The target was the IL-18 binding protein of Cervidpoxvirus, a viral decoy for the cytokine IL-18. The site was a mostly beta-strand surface with adjoining loops, and the binder was a nanobody (VHH).

Target sequence: MIKGILIFSIIYFTAVYGKNDCVKKRDLVIHVPTKQTEETILECRGTTYFKQYGYVYWIIGDNMLVNQADKNHYSENLQIPTKKTDCYNLPEAYLTLKNITEEMKHTKISCVLVDLKTPLKETIILQNIWDCFNTSSYSLP

Starting nanobody: QVQLQESGGGLVQPGGSLRLSCAASGTDSRLQVSGWYRQAPGKERELVASIIGADRLLYAESVEGRFTISRDNVKNTLYLQMNSLKPEDTAMYYCRDFITLSWGQGTQVTVSS

Predicted starting complex, target first:
């Protein structure tokens, strides 16, 4: 009788604890193409250990959602359903930039990961990134 | 610079309903990306429902089919309709604006068995 209870408890314990070997990882990365093109696509990739919860979205400037932005310049596509691995949910969002102006290159662009914890936020400015890839011939004094 | 005020919490019997409201004021937020969290005693705060723009809704599995999130753009107010309430839904409920990352003060929901 006690052996049967002990065996059942061991099986139950193994089933509950053996499924949670994943590291609790949350991450957020923006990928910017090295060259400006006619239609430039930014990728935002989130990682969250909350398998069933999480999404990413873009902000233009301080507080503007893409659907509030000029559709001639900005559009957003989300990967739905989100990609999942054994350990993680990997939400992705794509920001398409068209007819890029000088003002747009100096405007903050942010991506936010929302899951069951404090959101993560990453911010870029295109001009800063493209200056690193541009081998312009300008000389400094 | 957004202020969020929740209301509509209270004591309710199991199987009952409540509607929570979150009114936003200030210069920047219209709750276009926002959601509801809850925190039960001794637990971490967890997302219950969220809304992105006009029509993208996300629900925690434990509330799907029972809770409905919505937004009134004219009143700048986020709602959570909670039906078929269970004792497990007892928690402090918080509104959050995901653009400014601001929190509300919370409203208590108690489902007594």

Numbering runs sequentially along each chain, not by an antibody scheme. All structures, and all verdicts on whether binding rose, fell or held, were computed rather than measured.

At the start, the nanobody's CDR2 gathered around target Y55, while V33 in CDR1 lay against target Y57 and L65. CDR3 reached target Y57, N63, V114 and P119, and the framework met target Y53, L116 and K117. Each mutant was built on and compared with the best design so far, called the template.

The first mutant, I52L with R56Y in CDR2, was about level with the template by the score. I52 had rested on target Y55, and R56 on target L78. The mutant could not be placed reliably on the target, so the new contacts were unknown, and the template stayed.

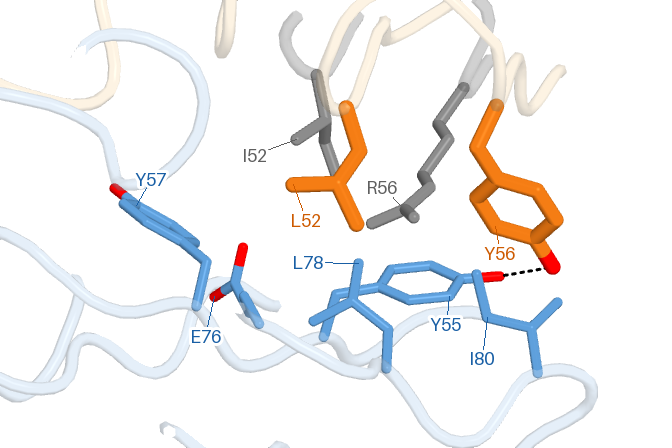
I52L and R56Y near target Y55, L78 and I80, with old side chains gray, new ones orange and target residues blue. In every panel, a dashed line is a polar contact in that particular model; only those that persist from model to model count as bonds in the text.

I99V and L101F, both in CDR3, were predicted to improve binding greatly. I99 had touched only target N63, whereas the smaller valine also reached target I59 and L65. F101 kept the leucine's contact with target P119 and added V112 and K121, and binder D28 gained a hydrogen bond to target N63. Both replacements plausibly buried more nonpolar surface, though their contributions could not be separated. This mutant became the template.

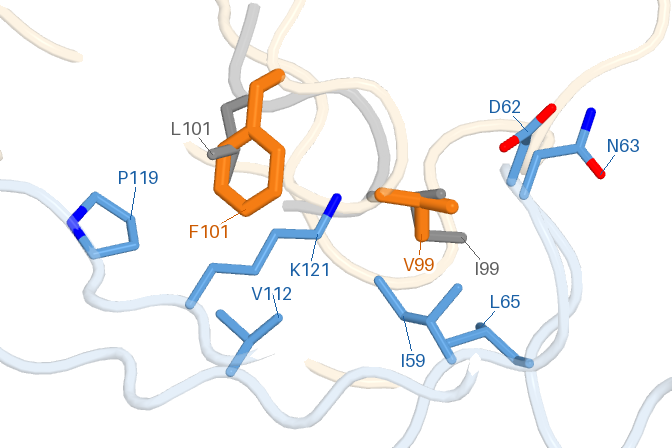
I99V and L101F among target I59, N63, L65, V112, P119 and K121.

Combining V33S in CDR1 with F98W in CDR3 made the nanobody far less likely to bind, by the model. V33 had covered target Y57 and L65, while F98 lay on target V114 and P119 and made a backbone hydrogen bond to Y57. No dependable structure emerged, so blaming the small polar serine or the bulky tryptophan would be guesswork.

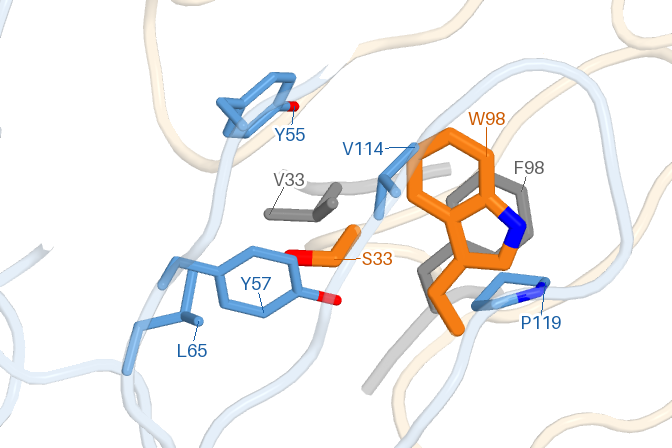
V33S and F98W beside target Y57, L65, V114 and P119.

V33L, paired with Y59N in CDR2, was inferior by the score. Leucine touched target Y57 and L65 as valine had, and asparagine preserved the backbone hydrogen bond to target Y53. Binder E61 even gained one to that same tyrosine, so the contacts did not explain the decline.

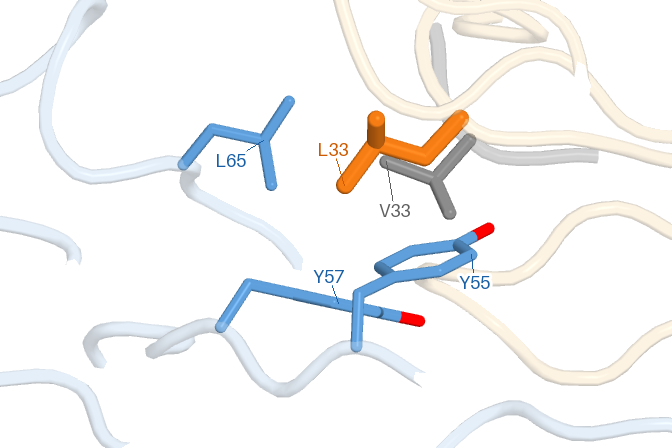
V33L next to target Y55, Y57 and L65.

S29A in CDR1, together with the reversion V99I, was predicted to destabilize the complex. S29 had only grazed target N63 and Q68, and alanine made no lasting contact. Isoleucine held on to target I59 and N63 but lost L65, suggesting that valine fitted this spot better, although S29A may have contributed.

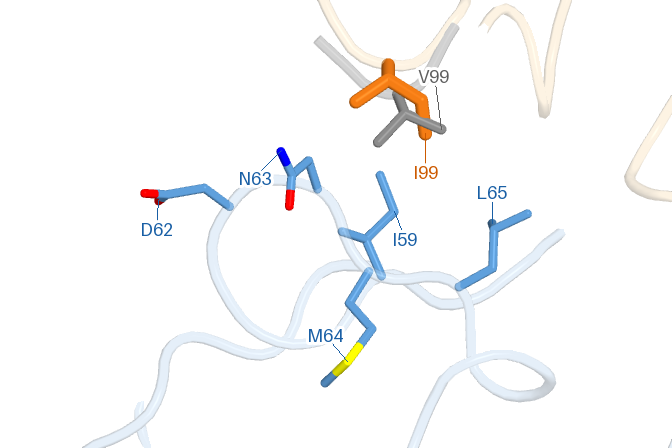
V99I facing target I59, N63 and L65.

The mutant carrying S29R and F101P was predicted to impair binding severely. Its placement was too uncertain to assign contacts. Proline removed the ring that had spanned target V112, P119 and K121, and may have distorted the CDR3 backbone, but a long, charged arginine at the rim could also have done harm.

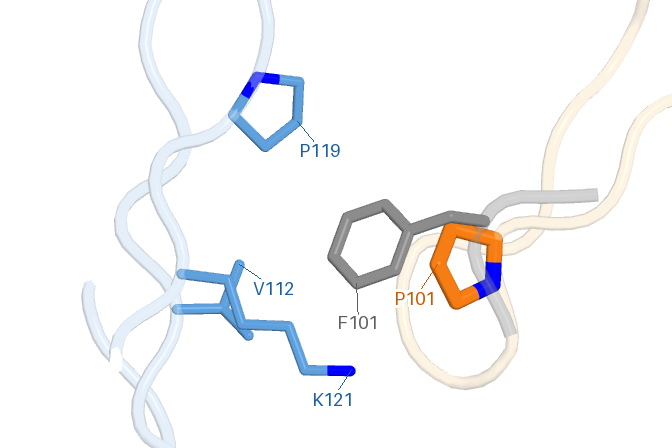
F101P alongside target V112, P119 and K121.

V33I with Y59W left predicted binding essentially unchanged and was not kept. Isoleucine, beta-branched like valine, covered the same target Y57 and L65. Tryptophan retained the hydrogen bond to target Y53, as one might expect of a bond made through the backbone.

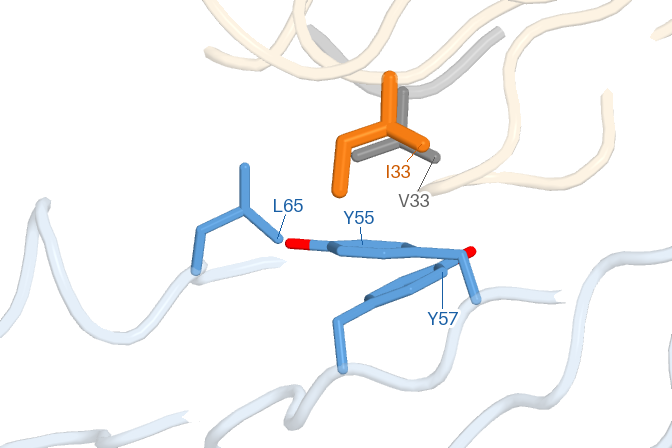
V33I near target Y55, Y57 and L65.

With V33F and the CDR3 replacement R96W, the nanobody was about as likely to bind as the template, by the model. F33 again lay on target Y57 and L65, and W96 settled against target P119, which arginine had merely brushed. Binder Y37 also reached that proline, and binder L47 gained a backbone hydrogen bond with target L116. The extra contacts brought no net benefit, and the template stood.

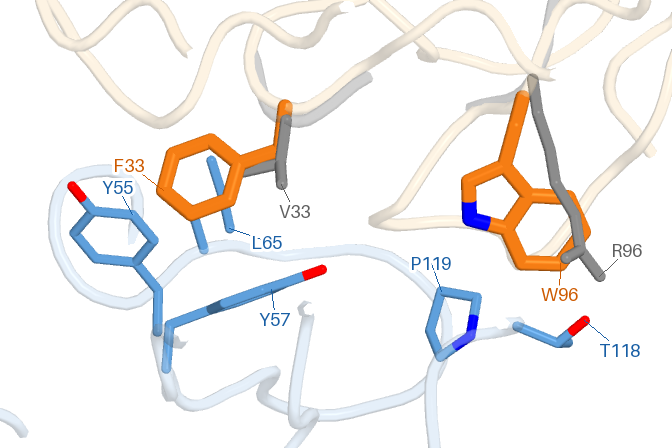
V33F and R96W with target Y57, L65, T118 and P119.

The CDR2 pair L58M and Y59I was superior by the score. Methionine kept the leucine's contacts with target Y53 and Y55 and extended to D115, perhaps thanks to its longer, flexible chain. Binder I59 gave up the backbone hydrogen bond to target Y53, while binder E61 formed one. Neither replacement was tested alone, and both were carried forward.

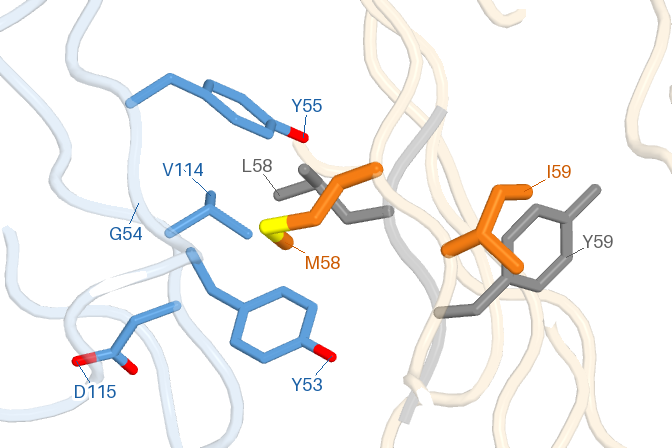
L58M and Y59I beside target Y53, Y55 and D115.

I51A in CDR2 plus F101M was predicted to impair binding. Position 51 only skimmed target Y55 in either form. M101 still met target V112 and P119 but lost K121, and binder M58 slipped off target D115. A flat ring probably covered this patch better, though shrinking I51 could also have loosened CDR2.

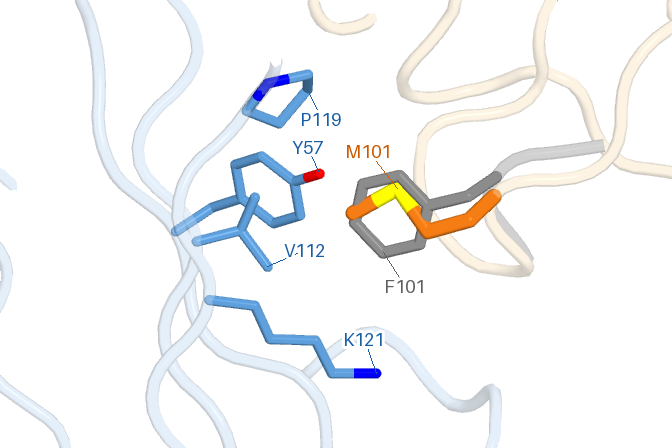
F101M near target V112, P119 and K121.

G53P in CDR2 and F98L in CDR3 were predicted to stabilize the complex substantially. Glycine had made no consistent contact, whereas proline lay against target Y55 and Y57. Proline rings often stack well on aromatics, and this one may also have stiffened the loop. L98 kept the backbone hydrogen bond to target Y57 and the contact with V114, but let go of P119. Elsewhere, binder L47 gained a backbone hydrogen bond with target L116, and binder F101 reached target I59. The gain belonged to the pair, and this mutant became the template.

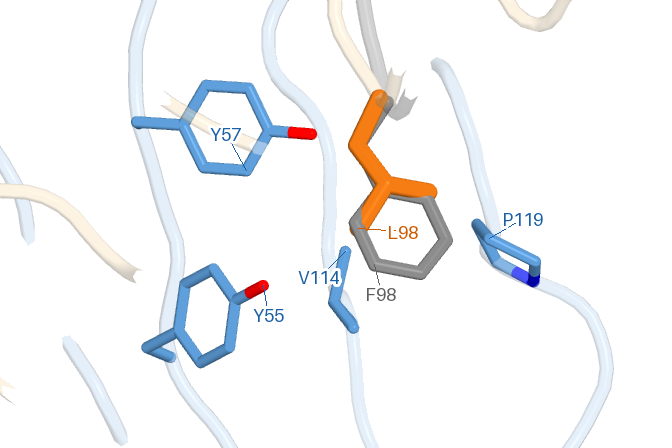
F98L among target Y55, Y57, V114 and P119.

I52L with the reversion I59Y was roughly equivalent by the score and was not adopted. L52 stayed on target Y55 and added V114, and Y59 restored its backbone hydrogen bond to target Y53. Meanwhile, binder R56 shifted from target I80 to Y55, binder S50 lost its hydrogen bond to target Y55, and binder Q32 left target L65. Gains and losses may have cancelled.

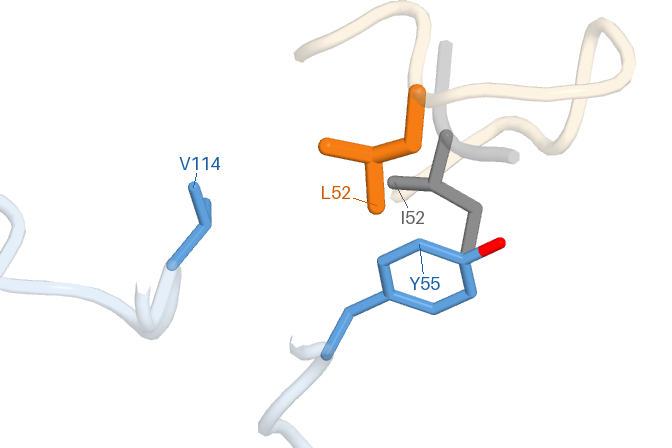
I52L next to target Y55 and V114.

In CDR1, D28G and S29P were predicted to leave the complex about as stable as before. Neither position held a lasting target contact in the template or the mutant, which probably explained the tolerance. Binder Q32 traded its contact with target L65 for a hydrogen bond to target Q68, and the template remained.

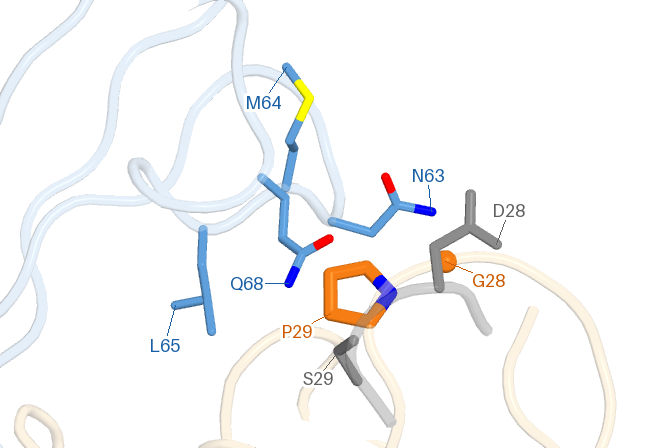
D28G and S29P near target N63, L65 and Q68.

I59F with L98Q was far inferior by the score. Binder position 59 only grazed target Y53 either way. Q98 kept the backbone hydrogen bond to target Y57 but lost the contact with V114, while binder R96 gained one with target P119. The likeliest cause was a polar amide in a hydrophobic spot, although L98Q was not tested alone.

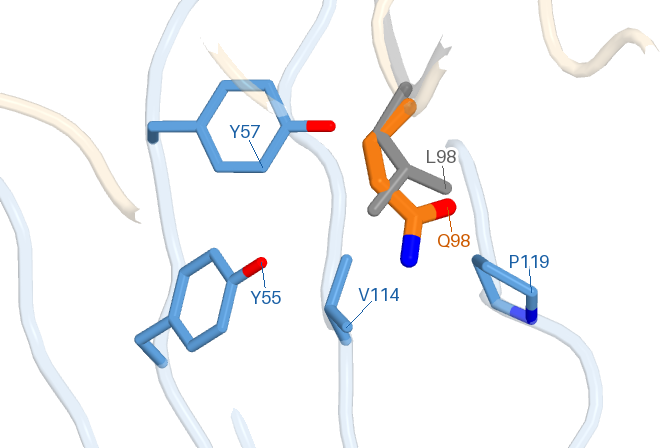
L98Q facing target Y57, V114 and P119.

D28E and V99M made the nanobody less likely to bind, by the model. E28 formed a backbone hydrogen bond to target N63 where aspartate had no stable contact, and M99 added target M64 to valine's partners. Binder M58 also reached target V114, but binder R56 lost target I80 and binder F101 lost target I59. The longer side chain at 99 may have nudged the interface out of its earlier fit.

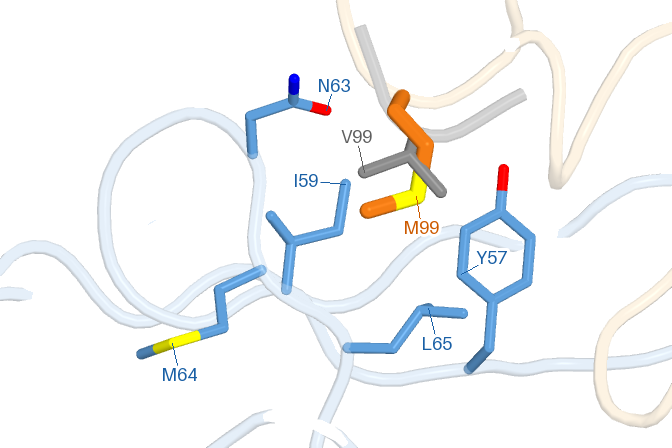
V99M among target I59, N63, M64 and L65.

The best design overall combined G53P, L58M, Y59I, F98L, I99V and L101F. It was far superior to the starting nanobody by the score, and its interface was modelled with confidence.

Final nanobody: QVQLQESGGGLVQPGGSLRLSCAASGTDSRLQVSGWYRQAPGKERELVASIIPADRLMIAESVEGRFTISRDNVKNTLYLQMNSLKPEDTAMYYCRDLVTFSWGQGTQVTVSS

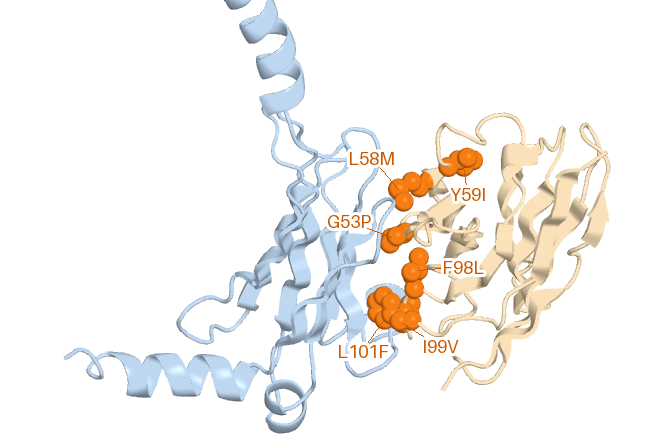
The whole final complex, with the target pale blue, the nanobody pale orange and side chains that differ from the start as orange spheres.

The predictions favored a closely fitted hydrophobic CDR3: leucine at 98 against target V114, a compact valine at 99 against target I59, N63 and L65, and phenylalanine at 101 across target I59, V112, P119 and K121. They also favored nonpolar cover for target tyrosines Y53, Y55 and Y57, supplied by binder V33, I52, P53 and M58. Around this core, binder Q32, S50, L47 and E61 made hydrogen bonds to target N67, Y55, L116 and Y53 respectively, and binder E44 formed a salt bridge with target K117.

Because replacements came in pairs, the warnings are tentative. The predictions went against mutants with glutamine or tryptophan at binder position 98, a side chain larger than valine at 99, or proline or methionine at 101. Binder position 33 tolerated isoleucine and phenylalanine, while mutants with serine or leucine there fared worse. Added bulk and extra contacts were not enough by themselves, and the predictions favored nonpolar side chains sized to their own patch of the target.